Designing a nanobody against abasic site processing protein

This site on abasic site processing protein poses a mixed chemical problem: its strands and loops present aromatic rings, prolines and aliphatic side chains among charges and exposed backbone. A binder must fit these shapes while compensating any polar group it takes out of water.

Target sequence: MICRTFRAAWRQAQPCIIPATAIYEPDWRYGRAIPTRINRRDGEPMSLAGLRERWTSPTGEVVHSYTMLTINADDHPLMRDYHRTGAEKRMVVILPHGLIHDWLATPASASMEFMRQYPAERLYAEPWYPEVGSD

Starting nanobody: QVQLVESGGGLVQAGGSLRLSCGASGTIGFILIMGWYRQASGKQRELVASINNLGSTNYADSVKGRFTISRDNAKNTVYLQMNSLKPEDTAVYYCKALEISNHRLDEYWGQGTQVTVSS

Folding the sequences together gives this model.
Amino acid sequence: MICRTFRAAWRQAQPCIIPATAIYEPDWRYGRAIPTRINRRDGEPMSLAGLRERWTSPTGEVVHSYTMLTINADDHPLMRDYHRTGAEKRMVVILPHGLIHDWLATPASASMEFMRQYPAERLYAEPWYPEVGSD
Amino acid sequence: QVQLVESGGGLVQAGGSLRLSCGASGTIGFILIMGWYRQASGKQRELVASINNLGSTNYADSVKGRFTISRDNAKNTVYLQMNSLKPEDTAVYYCKALEISNHRLDEYWGQGTQVTVSS
Repeated sequence: MICRTFRAAWRQAQPCIIPATAIYEPDWRYGRAIPTRINRRDGEPMSLAGLRERWTSPTGEVVHSYTMLTINADDHPLMRDYHRTGAEKRMVVILPHGLIHDWLATPASASMEFMRQYPAERLYAEPWYPEVGSD
Repeated sequence: QVQLVESGGGLVQAGGSLRLSCGASGTIGFILIMGWYRQASGKQRELVASINNLGSTNYADSVKGRFTISRDNAKNTVYLQMNSLKPEDTAVYYCKALEISNHRLDEYWGQGTQVTVSS
């Protein structure tokens, strides 16, 4: 669950999409952290739900910030495995293509109806070690 | 955010030794790889040595047998022991870290430390 951040200046939180080909999590299950890459099984990029905030500084500059939204993952068959023992289990909100336009049009106060777990069977996770020295 | 600070550079005669250190500080997630790159004047930055969180290492051919990378995971610190230094080792040495934080993979660089090897 995500709450709006209070600020002294006026501001408005707006739904946004954070595109990503994959997300990365340490896998703690084996006594050491194993880096893991998680992506959609169909190979398409993820559309991560976020909130963008705009506020005006005392000098009149417009400043933008964004926050990636997460939800509880205690019962998610895949994402529940990528957290330290005892930590609350969290996952990003991945939006299906069909919901993107509706999400972008939703006022922040109604955003909760989009806060759903992406199906584990549509995700793929593998240990991932980039070559040392790769960019 | 992670800040990387190098130390240990300086001037040394050929055949000598230096030990570089690089410490990570700030809000640190999971640092997967730490390493050293160098850039000589007028040249492209090149990998010198790197080490992952499990201790696996990689070295440039030009430094094998002379340089040793090591890592203290608890301190998020990486070291480069440079022995049998040659004038061609003269460069600015940069620390790099590859980090998983907030579901993302992020890359960080230090400001660099000068190593000068005189003949």

All structures and binding effects here, however plausible, are computed rather than measured. Numbering is sequential along each chain. Substitutions are always in the binder, and each trial is compared with the parent sequence, the best design so far.

1. Problem: The L105F variant and the parent sequence are predicted to bind about equally. True or false? Solution: False; the variant is predicted to bind worse. In the binder's CDR3 loop, Leu105 rests against target Tyr24 and Trp128. Phenylalanine yields no reliable binding arrangement, perhaps because its ring fits that space poorly.

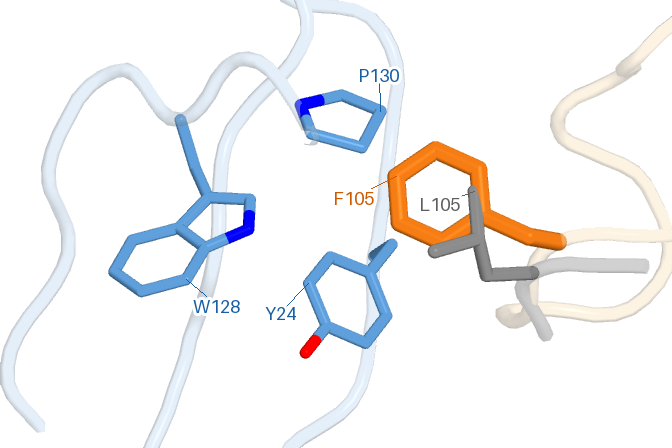
L105F near target Tyr24, Trp128 and Pro130, with the old side chain gray, the new one orange and target residues blue. Only one of the repeated predictions is pictured each time, with dashes for its possible hydrogen bonds; only those that persist from model to model count as bonds in the text.

2. Problem: Describe the predicted binding consequence of S50A. Solution: Improvement. In CDR2, serine only grazes target Val132, whereas alanine packs against it, plausibly because a methyl group suits valine better than a hydroxyl does. Binder Ile100 also gains target Glu25, while binder Leu98 loosens from target Pro130. S50A is carried forward.

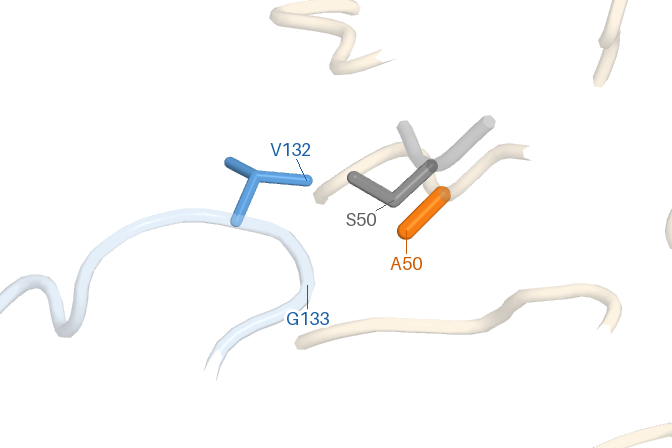
S50A beside target Val132 and Gly133.

3. Problem: Categorise N53D: affinity-enhancing, affinity-reducing or affinity-neutral. Solution: Affinity-enhancing, by prediction. This CDR2 position gives up a hydrogen bond to the backbone of target Ala33 and now only brushes target Ala33 and Tyr129. The contacts do not explain the gain, although attraction to nearby target Arg32 might. N53D joins the parent sequence.

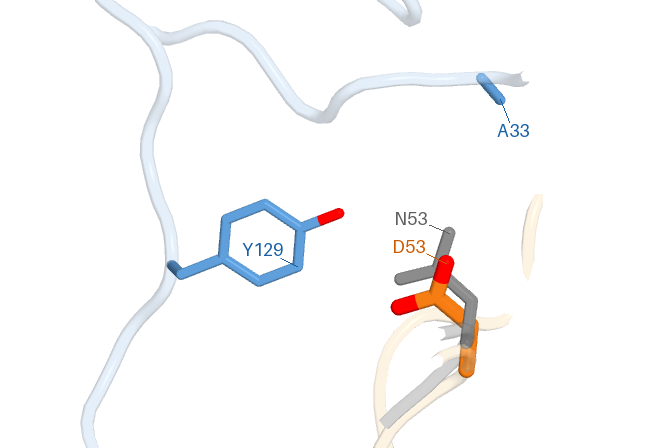
N53D beside target Ala33 and Tyr129.

4. Problem: Would N52I+L54E+I100F+N102H tighten or loosen the grip on the target? Solution: Loosen it greatly, as modelled. In the parent sequence, binder Asn52 meets target Val132, binder Leu54 meets target Arg32 and Tyr129, and binder Asn102 grazes target Met68. Binder Ile100 nestles among target Tyr24, Glu25, Pro26 and Pro35. The variant cannot be placed reliably; added charge or bulk may be responsible, but no substitution is isolated.

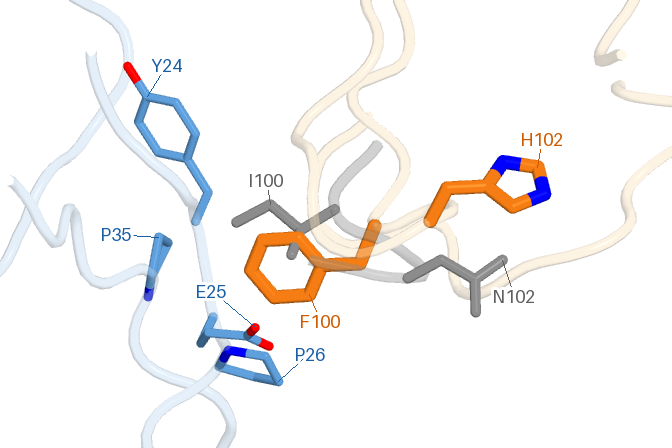
I100F and N102H with target Tyr24, Glu25, Pro26 and Pro35.

5. Problem: What happens to binding when the binder carries L32V+N52I+H103V+L105I? Solution: Predicted binding deteriorates sharply. Binder Leu32, in CDR1, ordinarily covers target Pro35, Trp128, Tyr129 and Pro130, while binder His103, in CDR3, hydrogen-bonds to target Tyr24 and Glu25. No dependable complex emerges for the variant. All four new side chains branch close to the backbone and may fit poorly together.

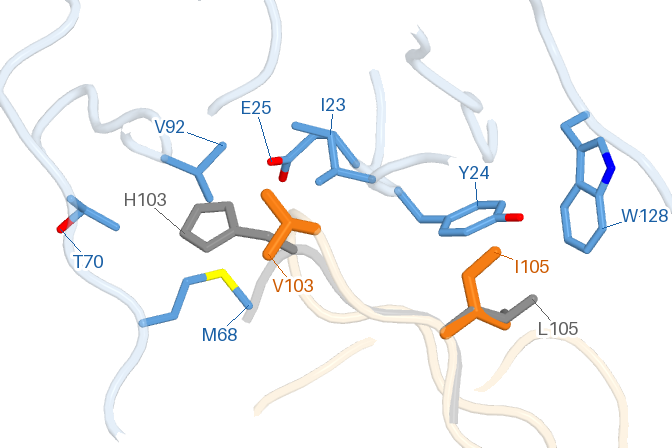
H103V and L105I laid onto the parent sequence's pose, near target Tyr24, Glu25, Met68 and Trp128.

6. Problem: The N102M variant and the parent sequence are predicted to bind about equally. True or false? Solution: False; weaker binding is expected. Both side chains at this CDR3 position merely skim target Met68, so the contacts leave the decline unexplained.

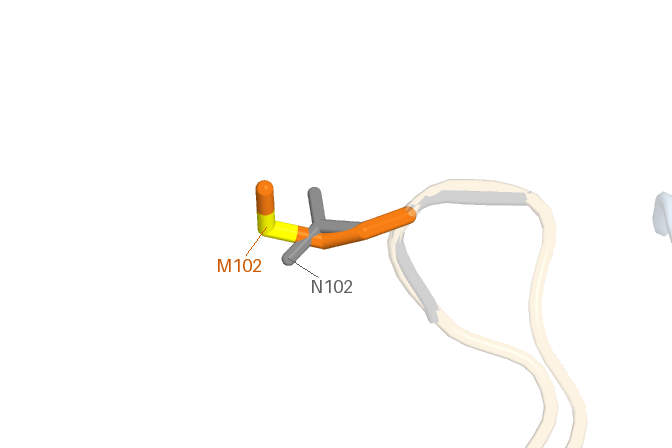
N102M, with no target residue close enough to draw.

7. Problem: Describe the predicted binding consequence of L32I+L54S+K96Y+L98D. Solution: Decline. Binder position 32 loses target Trp128 and Tyr129, and binder Ser54 keeps only a faint touch on target Arg32. Binder Tyr96 and Asp98 gain packing against target Val132 and Pro130, respectively. Lost hydrophobic cover and a charge beside proline could both contribute.

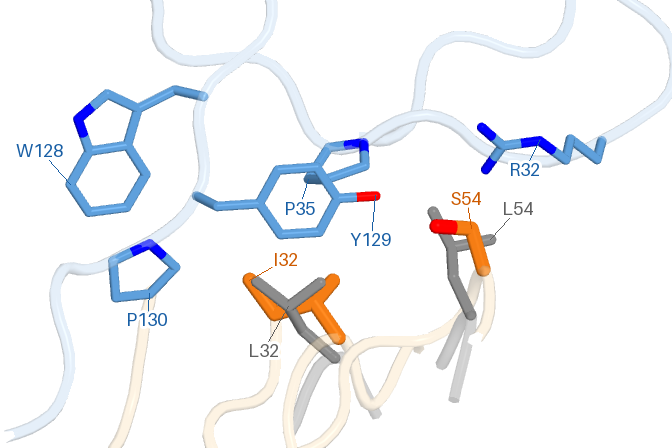
L32I and L54S with target Arg32, Pro35, Trp128, Tyr129 and Pro130.

8. Problem: Categorise H103Y: affinity-enhancing, affinity-reducing or affinity-neutral. Solution: Affinity-neutral, as computed. Tyrosine keeps the backbone-to-backbone hydrogen bond with target Tyr24, loses the hydrogen bond to target Glu25, and adds packing against target Ile23 and Met91. These changes may cancel. The parent sequence keeps histidine.

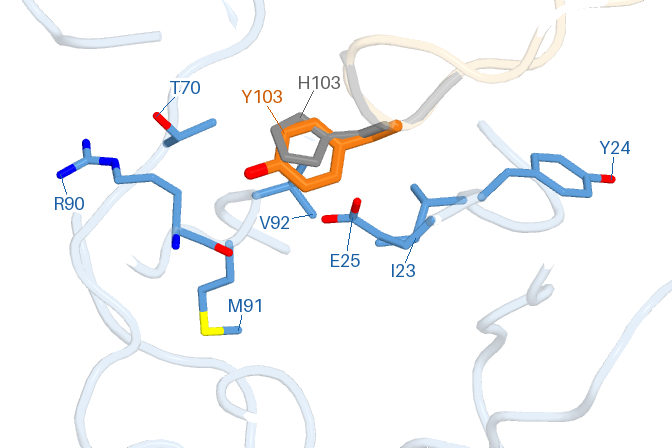
H103Y among target Ile23, Tyr24, Glu25, Met91 and Val92.

9. Problem: Would L32F+D53S+H103Y+D106S tighten or loosen the grip? Solution: It is expected to loosen it. Binder Phe32 lacks leucine's contact with target Pro130, binder Tyr103 sits much as in trial 8, and binder position 106 has no stable partner before or after. Binder Ser53, like aspartate, touches the target only lightly, but losing the charge may matter.

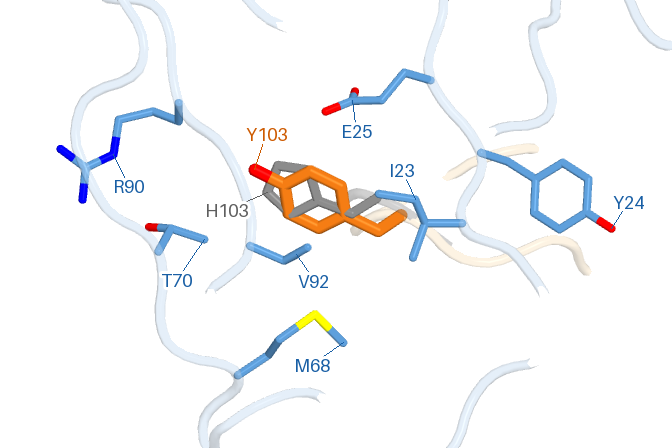
H103Y with target Ile23, Tyr24, Glu25, Met68 and Val92.

10. Problem: What happens to binding with I33D+A50S+D53S+H103Y? Solution: Predicted binding deteriorates severely. Binder Ile33, in CDR1, and Ala50 both lie against target Val132 in the parent sequence, and the variant finds no trustworthy placement. Polar groups probably suit this nonpolar spot badly, though the combination prevents assigning blame.

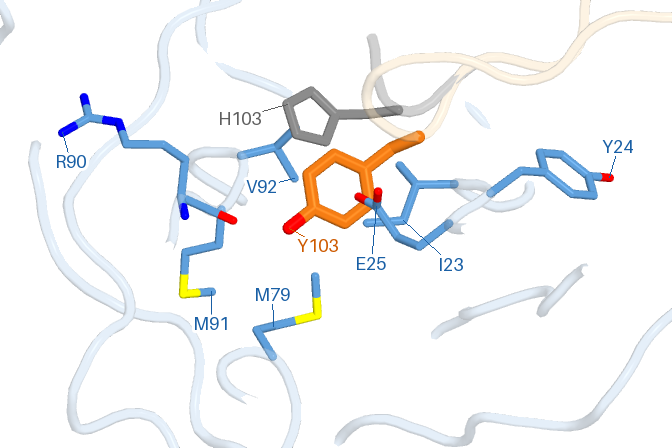
H103Y laid onto the parent sequence's pose, near target Ile23, Tyr24, Glu25 and Val92.

11. Problem: The L98W variant and the parent sequence are predicted to bind about equally. True or false? Solution: True. In CDR3, leucine hardly reaches target Pro130, whereas tryptophan covers target Pro130 and Val132. Binder Ile33 and Tyr37 gain contacts, but binder Leu32, Asn52 and Leu54 lose some, suggesting an even trade. The parent sequence is unchanged.

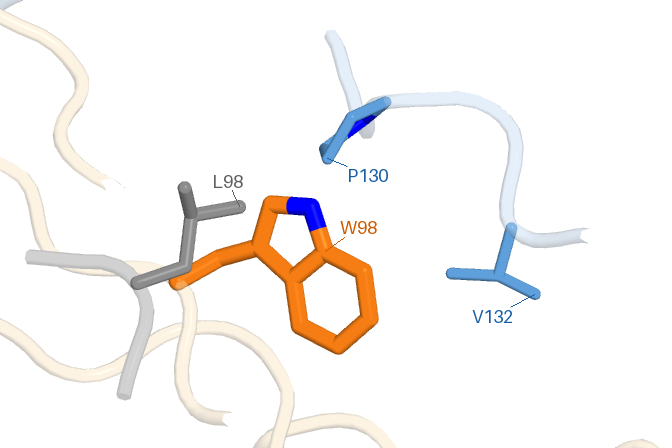
L98W beside target Pro130 and Val132.

12. Problem: Describe the predicted binding consequence of T57S. Solution: None. Either CDR2 side chain only brushes target Val132, so threonine's methyl seems dispensable. Binder Ala50 loses its packing on that valine without evident cost. The substitution is not kept.

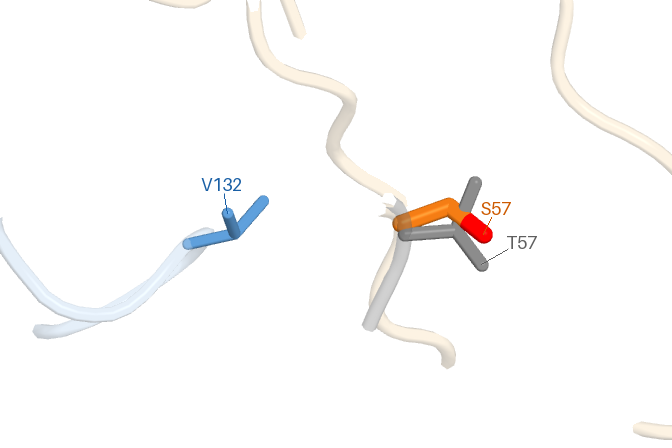
T57S beside target Val132.

13. Problem: Categorise L32F+L98W+H103Y+D106S: affinity-enhancing, affinity-reducing or affinity-neutral. Solution: Affinity-enhancing, by prediction. Binder Phe32 keeps target Pro35, Tyr129 and Pro130 but loses Trp128. Binder Trp98 covers target Pro130 and Val132, binder Tyr103 adds target Ile23, and binder Ser106 makes no lasting contact. Unlike trial 9, this variant includes Trp98 and retains binder Asp53, which now forms a salt bridge with target Arg32. Since L98W and H103Y are each neutral alone, the gain may depend on the combination. All four substitutions are carried forward.

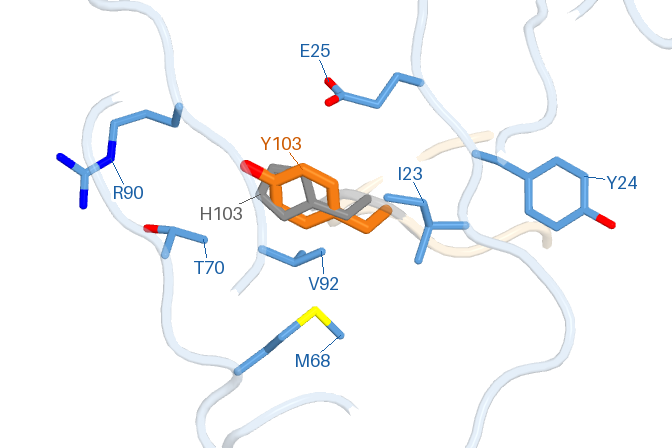
H103Y with target Ile23, Tyr24, Glu25, Met68, Thr70 and Val92.

14. Problem: Would F30A+N52W+I100Y+R104L tighten or loosen the grip? Solution: Loosen it greatly, as modelled. In the parent sequence, binder Phe30 and Ile100 both press on target Pro26 and Pro35, binder Asn52 meets target Tyr129, and binder Arg104 skims target Tyr24 and Met68. The variant has no credible docked structure. Removing one ring while adding two elsewhere may create both a gap and crowding.

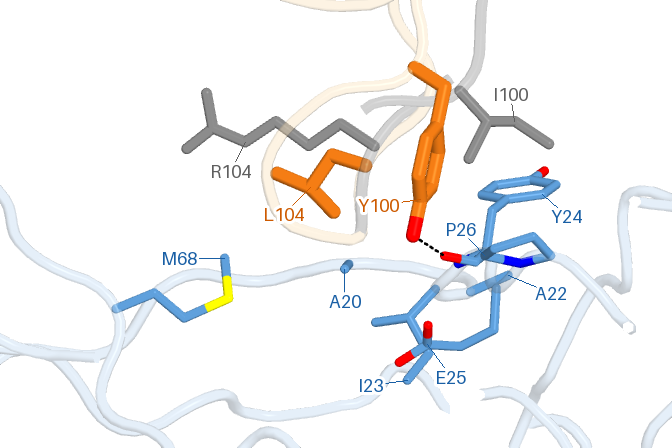
I100Y and R104L near target Tyr24, Glu25, Pro26 and Met68.

15. Problem: What happens to binding with Y103K? Solution: Predicted binding deteriorates sharply. Binder Tyr103 lies against target Ile23, Glu25, Met68, Thr70 and Val92 and pairs its backbone with target Tyr24. Lysine holds none of these steadily, the binder shifts, and its framework Leu47 leaves target Gly133. Since histidine and tyrosine perform alike, this patch appears to prefer a ring to a flexible, charged chain.

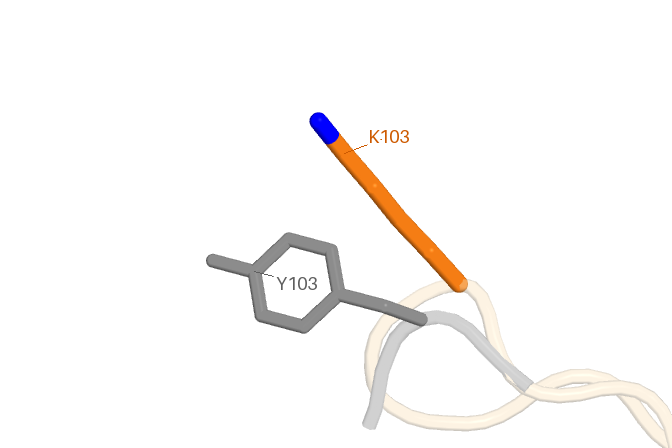
Y103K with the old binder laid onto the new pose and no target residue close enough to draw.

16. Problem: The F32I variant and the parent sequence are predicted to bind about equally. True or false? Solution: True. Isoleucine preserves the packing against target Pro35, Tyr129 and Pro130, although binder Ile100 loses target Pro26. Hydrophobicity seems to matter more here than aromaticity. Phenylalanine stays.

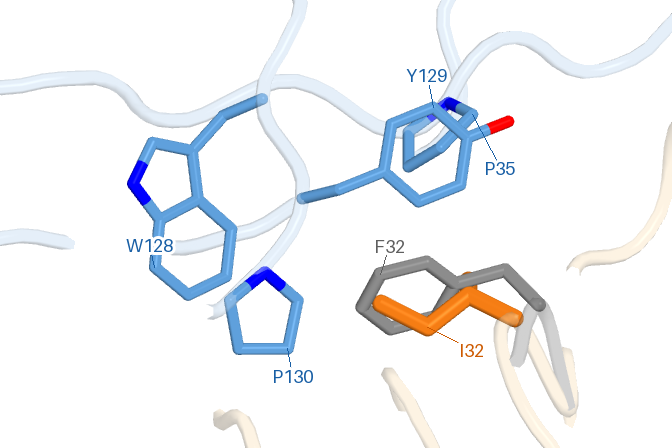
F32I with target Pro35, Trp128, Tyr129 and Pro130.

17. Problem: Describe the predicted binding consequence of F30L+F32Q+I33V+D53S. Solution: Decline, and a large one. Binder Leu30 loses target Pro26 and Pro35, and binder Val33 loses target Tyr129 and Val132. Binder Gln32 trades packing on target Tyr129 and Pro130 for a hydrogen bond to the backbone of target Trp128. Binder Ser53 forfeits the salt bridge to target Arg32 and a hydrogen bond to target Tyr129. These losses probably add up, and the variant is dropped.

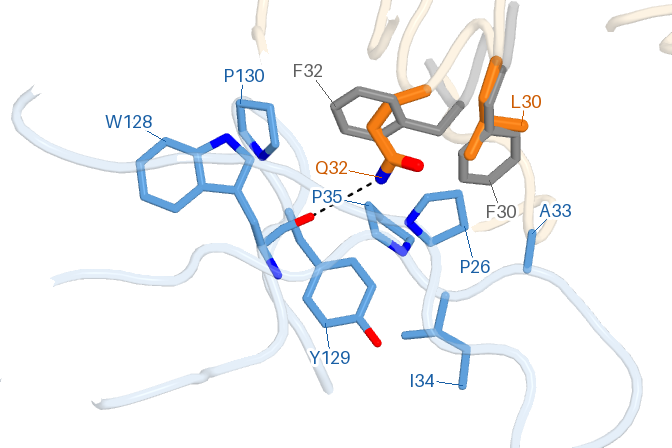
F32Q and F30L with target Pro26, Ala33, Pro35, Trp128, Tyr129 and Pro130.

The best design comes from trial 13, carries L32F+S50A+N53D+L98W+H103Y+D106S, and is predicted to bind far better than the starting nanobody, with a confidently modelled interface.

Final sequence: QVQLVESGGGLVQAGGSLRLSCGASGTIGFIFIMGWYRQASGKQRELVAAINDLGSTNYADSVKGRFTISRDNAKNTVYLQMNSLKPEDTAVYYCKAWEISNYRLSEYWGQGTQVTVSS

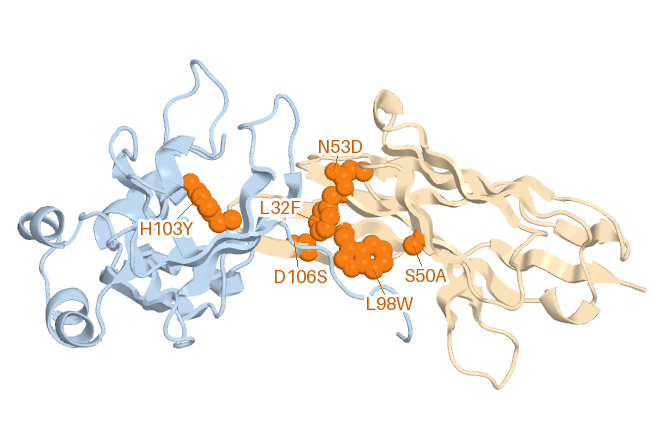
The final complex, with the target pale blue, the binder pale orange and side chains that differ from the start as orange spheres.

The predictions favor broad hydrophobic cover. In the binder's CDR3, that means histidine or tyrosine at 103, with its backbone bonded to target Tyr24, flanked by binder Ile100 and Leu105. In CDR1, it means Phe30, a sizeable hydrophobic residue at 32, and Ile33, which together cover the target's prolines and Tyr129. In CDR2, the predictions favor alanine at 50 near target Val132 and aspartate at 53 near target Arg32. Binder Trp98 fits over target Pro130 and Val132, though it brings no predicted gain alone.

The predictions disfavor lysine at binder position 103, phenylalanine at 105 and methionine at 102. Less certainly, because the evidence comes from combined substitutions, they also disfavor shrinking the CDR1 side chains, making them polar, or enlarging binder residues 52 and 100.